Reshaping a nanobody against Streptomyces SsgB

A binder at this site on SsgB, a sporulation-specific cell division protein from Streptomyces, faces a mixed chemical problem. The strands present tryptophan and histidine rings among small side chains, while the neighboring loops offer prolines, glycines and polar backbone. Greasy surface has to be covered without stranding polar groups that would otherwise bond to water. Every structure and binding outcome here comes from computational prediction rather than experiment.

Target sequence: MHYHVDQTLHMELVLPSGKRLAVPTRLHYATQDPFAAIIVFQTGTVHQVSWALARDTLTEGLNRPTGQGNVHVWPVGSGPDAELNLALSSPHGTAWLTAPLPVVAQWLGRTYHLVPAGQEVSGLDMDAELSRLLDGAA

Starting nanobody: QVQLQESGGGLVQPGGSLRLSCAASGSVSSIFLMGWYRQAPGKQRELVAAIFDDGITIYADSVKGRFTISRDNAKNTVYLQMNSLKPEDTAVYYCTAISYPDNEEYWGQGTQVTVSS

Predicted starting complex, target first:
Amino acid sequence: MHYHVDQTLHMELVLPSGKRLAVPTRLHYATQDPFAAIIVFQTGTVHQVSWALARDTLTEGLNRPTGQGNVHVWPVGSGPDAELNLALSSPHGTAWLTAPLPVVAQWLGRTYHLVPAGQEVSGLDMDAELSRLLDGAA
Amino acid sequence: QVQLQESGGGLVQPGGSLRLSCAASGSVSSIFLMGWYRQAPGKQRELVAAIFDDGITIYADSVKGRFTISRDNAKNTVYLQMNSLKPEDTAVYYCTAISYPDNEEYWGQGTQVTVSS
Repeated sequence: MHYHVDQTLHMELVLPSGKRLAVPTRLHYATQDPFAAIIVFQTGTVHQVSWALARDTLTEGLNRPTGQGNVHVWPVGSGPDAELNLALSSPHGTAWLTAPLPVVAQWLGRTYHLVPAGQEVSGLDMDAELSRLLDGAA
Repeated sequence: QVQLQESGGGLVQPGGSLRLSCAASGSVSSIFLMGWYRQAPGKQRELVAAIFDDGITIYADSVKGRFTISRDNAKNTVYLQMNSLKPEDTAVYYCTAISYPDNEEYWGQGTQVTVSS
């Protein structure tokens, strides 16, 4: 069985002008890709863009700065007004986005309820994979 | 409790250069991100440049190629080298820092940069 956990929210894109643009966003997690957290920016539009990061990197970023190079994740503030920050880099530039930290944390909690940390590989059919390898050797 | 102190602002002719410095002091634990914002009269504050503790930088398009941000992690100090200055660079420049483990964003009091002939 394949399951998924989704959460819609508005992130804010921080522009160099100091303005913040609301970005409709979907957080997506699926059991067939259990190590990955997918962030779908501008969800439901022809301009939507997906960005994949490690679930554990995003989770670490709830508590302290994490990531390197192309991805930085860090929290600012505490309590219900805390923000999760993302800096996503490409050859075309760096995007800086913010999200309500409690919303992201709650969604991550639901993903870990579905697939606990350290149990991401339990859904692989290892007997089927080994059987194919052994039969192919003949 | 982090305090930020900017220096290096002033009056300069178009085409000139200035170097801003900002030192963090007080209960400084670990500073992840330092940067510069600016605000011209009647305009909203805008990001100029920022630098992470691993050296990755962000620049506003309007300053890219003319401004260079750098930091000295041992001194908790950020620098902004501003070359080829234009009248539109006239603003108050504010230093910022994000520190850990307190997860707080700090702001300096600002330093005036004026580019005028």

Residues are numbered sequentially along each chain, not by an antibody scheme. Each step alters the incumbent, the best design so far, and is compared with it.

The first step changes Phe52 to Ser, Asp54 to Ser and Ile58 to Phe, all in the nanobody's CDR2 loop. The variant scores far below the incumbent. Phe52 had rested on the target's His72, Trp74 and Ala87, Asp54 had hydrogen bonded to that histidine, and Ile58 had met target Thr94. Serine is probably too small to replace the ring, but the variant cannot be placed reliably, and no single change can be blamed.

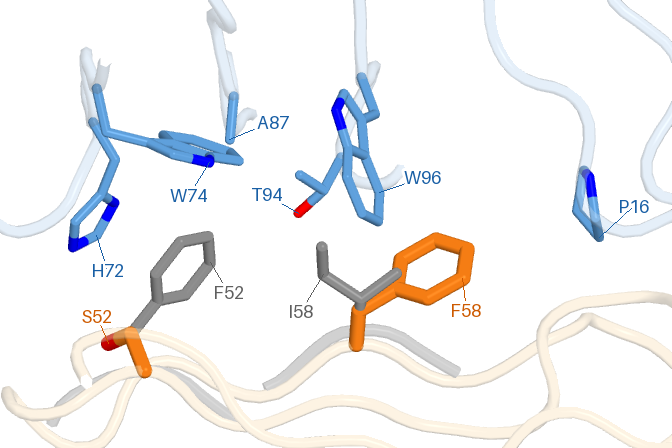
Ile58 to Phe and Phe52 to Ser, overlaid on the earlier pose near target His72, Trp74 and Trp96, with old side chains gray, new ones orange and target residues blue. Dashes in these pictures mark polar contacts in a single prediction; only those that persist from model to model count as bonds in the text.

Next come Phe32 to Leu in CDR1, Asp54 to Asn, and Tyr100 to Phe in CDR3. This design is predicted to bind much more weakly. In the incumbent, Phe32 spans target Pro65, His72 and Trp74, and Tyr100 also leans on Pro65. The changes look conservative, yet together they remove a flat ring, a charge and a hydroxyl, and no dependable pose remains.

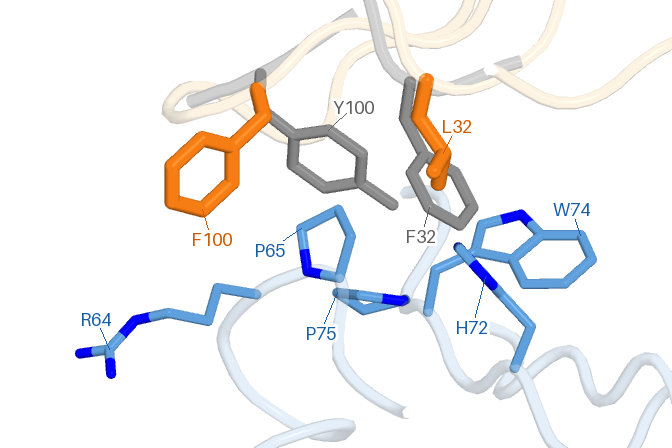
Tyr100 to Phe and Phe32 to Leu, with target Pro65, His72 and Trp74.

Changing Asn103 to His, alone in CDR3, is computed to be unfavorable. Asn103 lies against target Pro75 and makes a main-chain hydrogen bond with target Gly77. Histidine has the same backbone atoms, so its bulkier, stiffer side chain may be the difficulty, though the pose is too uncertain to show this.

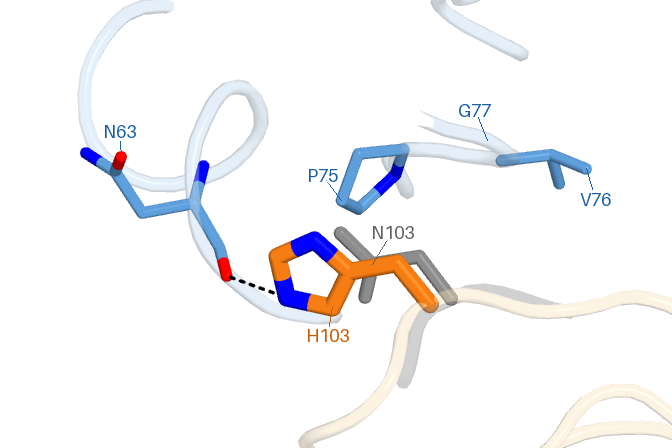
Asn103 to His, with target Pro75, Val76 and Gly77.

Combining Phe32 to Leu and Asp54 to Asn with Glu105 to Met in CDR3 gives a design that badly underperforms in silico. Glu105 only grazed target Val76, and the variant has no trustworthy placement. The other two changes have now appeared in both this and an earlier steep decline, which casts suspicion on the pair without separating them.

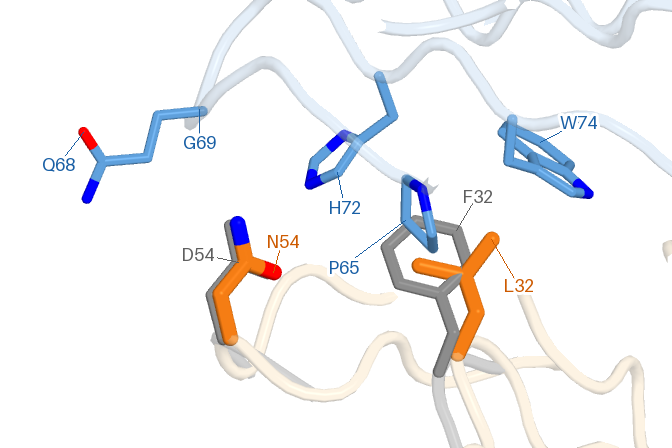
Phe32 to Leu and Asp54 to Asn, overlaid on the earlier pose near target Pro65, His72 and Trp74.

The following step makes Ile56 to Ala in CDR2, Tyr100 to Trp and Asn103 to Arg. The result scores above the incumbent and replaces it. Ala56 merely brushes target Gly69 and His72, where isoleucine had pressed on the histidine, and Asp54 gains a hydrogen bond to the Gly69 backbone. Trp100 extends from target Pro65 to Asn63 and Arg64. Arg103 keeps asparagine's contacts and adds a side-chain hydrogen bond to the backbone of target Gly77, as suits a long hydrogen bond donor. The credit belongs to the set.

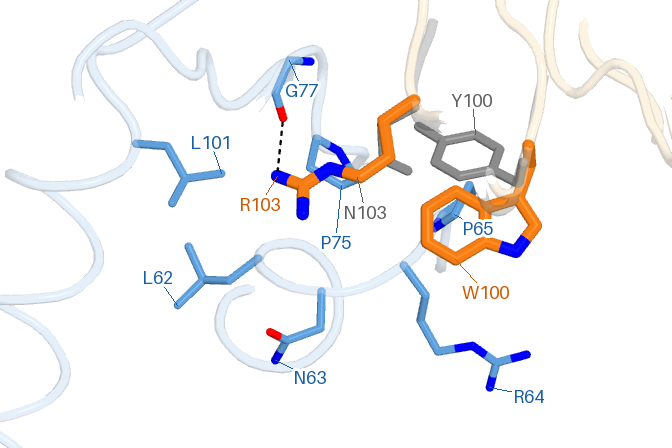
Asn103 to Arg and Tyr100 to Trp, with target Asn63, Arg64, Pro65, Pro75 and Gly77.

With Ile58 to Leu and Glu105 to Trp, predicted binding becomes far weaker. Ile58 had sat against target Thr94, and Glu105 at the edge of target Val76. Leucine branches differently and tryptophan needs much more room, so either might fit poorly, but no firm pose emerges to tell which.

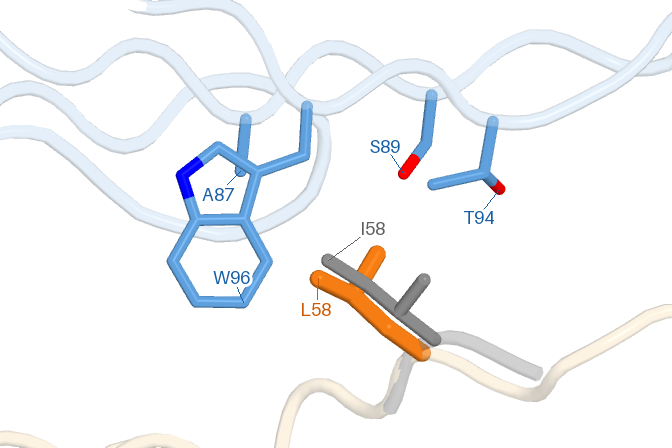
Ile58 to Leu, with target Thr94 and Trp96.

Reverting Trp100 to Tyr yields a design that is predicted to bind more tightly, and it becomes the incumbent. Tyrosine gives up target Asn63 and Arg64, keeps Pro65, and now both touches Pro75 and hydrogen bonds to its backbone. A well-placed hydroxyl may be worth more here than a broader ring. The earlier gain thus seems to have come despite the tryptophan, from Ala56, Arg103 or both.

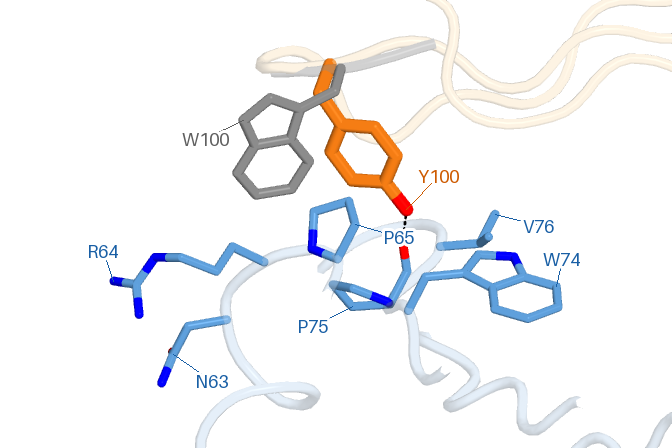
Trp100 to Tyr, with target Asn63, Arg64, Pro65 and Pro75.

Phe32 to Arg, paired with Arg103 to Leu, is computed to be strongly unfavorable. The first puts a charge where a ring lay against target Pro65, His72 and Trp74. The second leaves a side chain unable to hydrogen bond to target Gly77. Both are plausible liabilities, and the complex is no longer modelled with confidence.

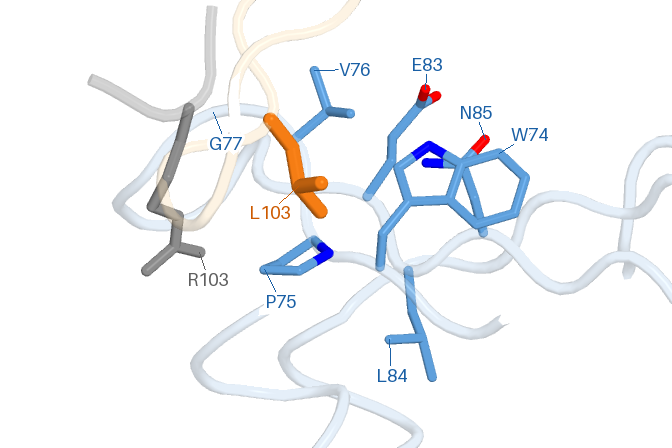
Arg103 to Leu, overlaid on the earlier pose near target Pro75, Val76 and Gly77.

Another step combines Ala56 to Ile, Ile58 to Phe and Arg103 to Asn, and it scores far below the incumbent. Ile56 makes only glancing contacts, and Phe58 covers target Thr94 and Trp96 as isoleucine did. Asn103 retains the main-chain bond to target Gly77 but lacks arginine's side-chain bond. In the nanobody framework, Glu46 loses target Gly18 and Lys19, and Leu47 loses its backbone bond to Gly18. The cost may therefore be spread across the interface.

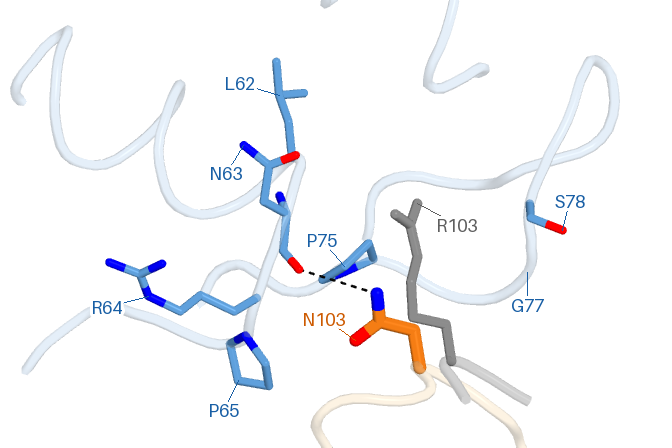
Arg103 to Asn, with target Pro75, Gly77 and Ser78.

Ala50 to Tyr in CDR2, made with Tyr100 to Pro, underperforms by a wide margin in silico. Ala50 just reached target Trp96, and there may be no space for a large ring there. Proline removes the ring and hydroxyl that engaged target Pro65 and Pro75, and it constrains the loop. Without a reliable pose, these explanations remain conjecture.

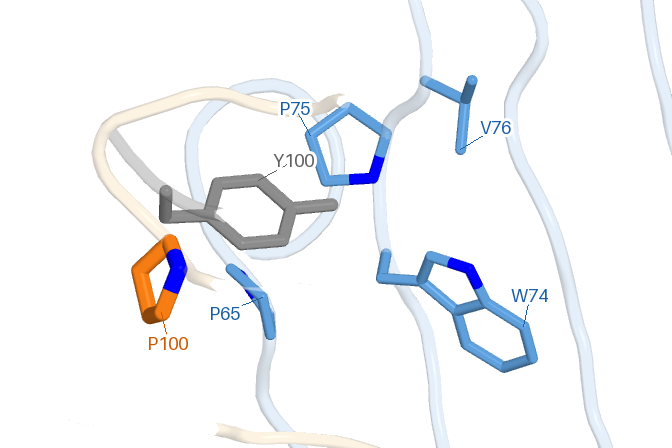
Tyr100 to Pro, with target Pro65, Trp74 and Pro75.

When Tyr100 to Trp accompanies Arg103 to Lys, the design is predicted to bind much more weakly. Trp100 returns to target Asn63, Arg64 and Pro65, surrendering the hydrogen bond to Pro75. Lys103 keeps the main-chain bond to target Gly77 but not the side-chain one, and framework Glu46 loses target Lys19. Positive charge alone may not substitute for arginine's flat array of donors, although tryptophan was already the poorer choice at 100.

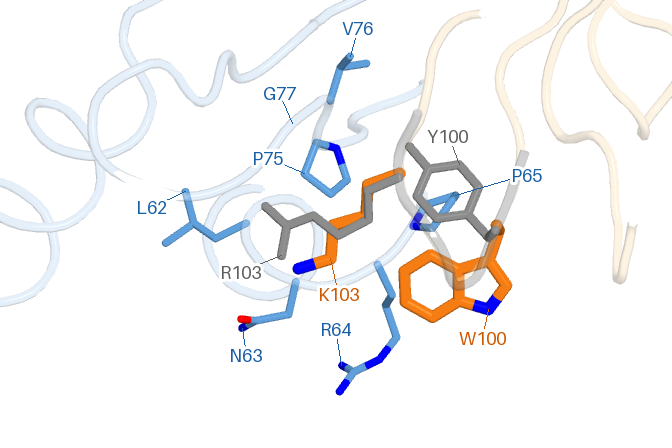
Arg103 to Lys and Tyr100 to Trp, with target Asn63, Pro65, Pro75 and Gly77.

Making Phe52 to Ala and Asp54 to Ser together is computed to be highly unfavorable. The changes remove the ring that covered target His72, Trp74 and Ala87 and the carboxylate that bonded to His72. No convincing pose survives, consistent with CDR2 needing at least one of these groups.

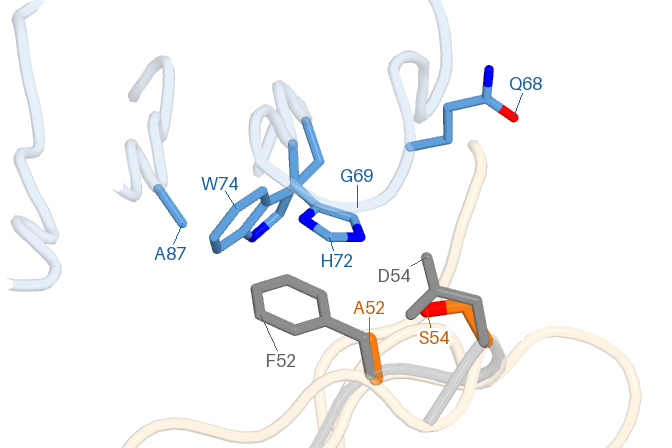
Phe52 to Ala and Asp54 to Ser, overlaid on the earlier pose near target His72, Trp74 and Ala87.

Ala56 to Val, with Pro101 to Ser in CDR3, outperforms the incumbent in silico, and both changes are kept. Valine sits snugly on target Gly69 and His72, which alanine only skimmed. Nanobody position 101 has no persistent contact before or after, but losing proline may let the loop resettle: Arg103 gains a hydrogen bond to the backbone of target Leu62 and contact with Val76 and Gly77. Meanwhile, nanobody Leu33 leaves target Trp96, and Glu46 leaves target Gly18 and Lys19. Either change could account for the gain.

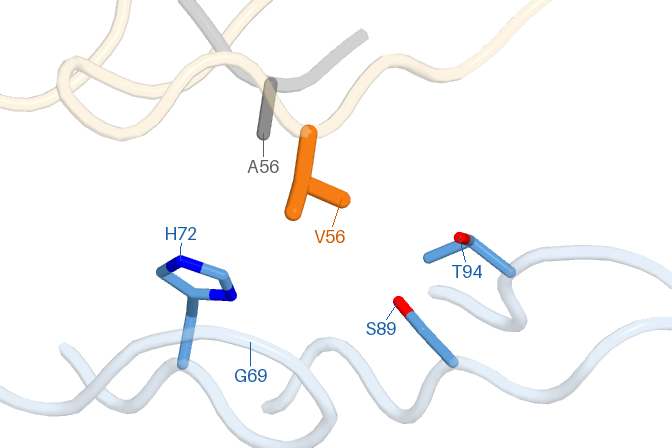
Ala56 to Val, with target Gly69 and His72.

A variant carrying Val56 to Thr, Ile98 to Val in CDR3 and Arg103 to Trp scores far below the new incumbent. Threonine adds polarity beside target His72, valine shortens a side chain that rested on target Trp74, and tryptophan is unlikely to reproduce arginine's bonds to target Leu62 and Gly77. The pose is uncertain, so their separate costs are unknown.

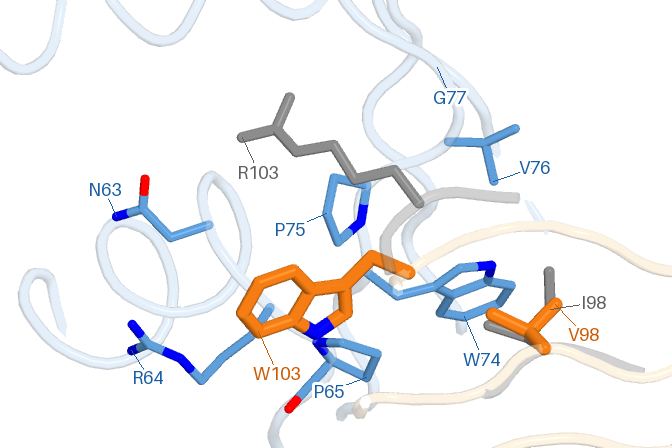
Arg103 to Trp and Ile98 to Val, overlaid on the earlier pose near target Trp74, Pro75 and Gly77.

For Phe52 to Met, Asp54 to Glu and Tyr100 to Trp, predicted binding is much weaker. Asp54 had touched target Gln68 while bonding to Gly69 and His72, and the longer glutamate may overshoot. Methionine lacks the flat face that met target Trp74, and tryptophan again displaces tyrosine from target Pro65. No credible placement is found to test these ideas.

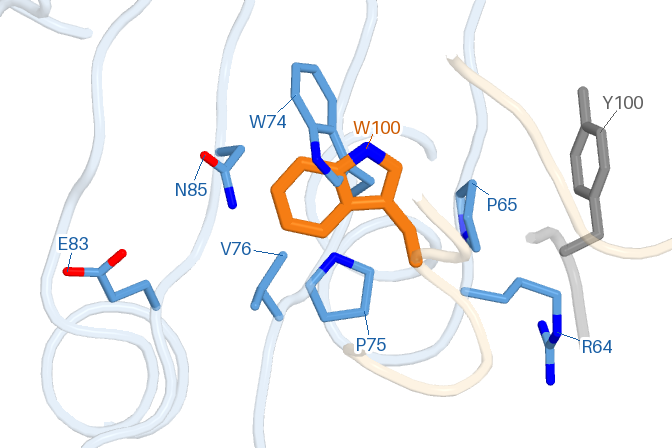
Tyr100 to Trp, overlaid on the earlier pose near target Pro65, Trp74 and Pro75.

Phe52 to Asp, made alone, is computed to be very unfavorable. It swaps the ring against target His72, Trp74 and Ala87 for a short, charged group that is costly to bury, and the pose becomes unreliable. Here the loss belongs to position 52. Together with the serine, alanine and methionine variants, it suggests a need for a broad aromatic face.

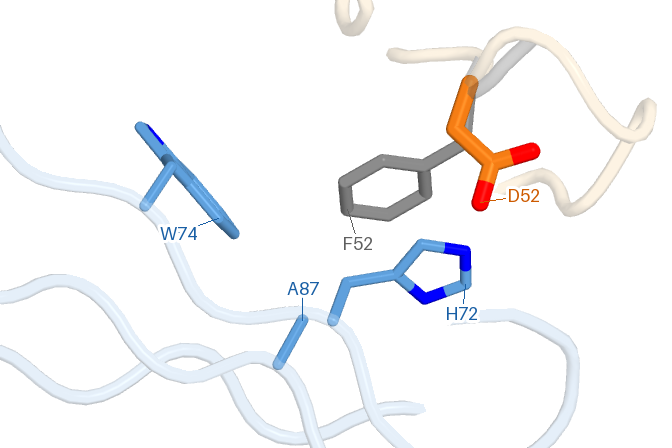
Phe52 to Asp, overlaid on the earlier pose near target His72, Trp74 and Ala87.

The best design differs from the start by Ile56 to Val, Pro101 to Ser and Asn103 to Arg. It is predicted to bind far more tightly than the starting nanobody, with a confidently modelled interface.

Final nanobody: QVQLQESGGGLVQPGGSLRLSCAASGSVSSIFLMGWYRQAPGKQRELVAAIFDDGVTIYADSVKGRFTISRDNAKNTVYLQMNSLKPEDTAVYYCTAISYSDREEYWGQGTQVTVSS

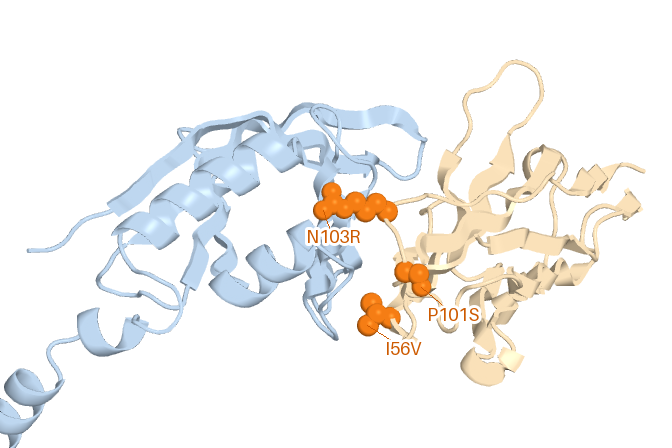
The whole final complex, with the target pale blue, the nanobody pale orange and side chains that differ from the start as orange spheres.

The predictions favor a nanobody that covers the target's His72 and Trp74 with Phe32 and Phe52, supported by Leu33 and Ile98 on Trp74 and by Ile58 on target Thr94 and Trp96. Of these, only Phe52 is tested by a change on its own. Beside this core, they favor a short carboxylate at 54 that bonds to target His72 and Gly69, and a compact hydrophobic residue such as valine at 56.

In CDR3, the predictions prefer tyrosine to tryptophan at 100, against target Pro65, although its hydrogen bond to Pro75 is absent from the final model. They accept serine at 101 and favor arginine at 103, where it reaches the backbone of target Leu62 and Gly77. They argue against shrinking or charging the core aromatics, replacing that arginine, and assuming that a similar or larger side chain will do the same job.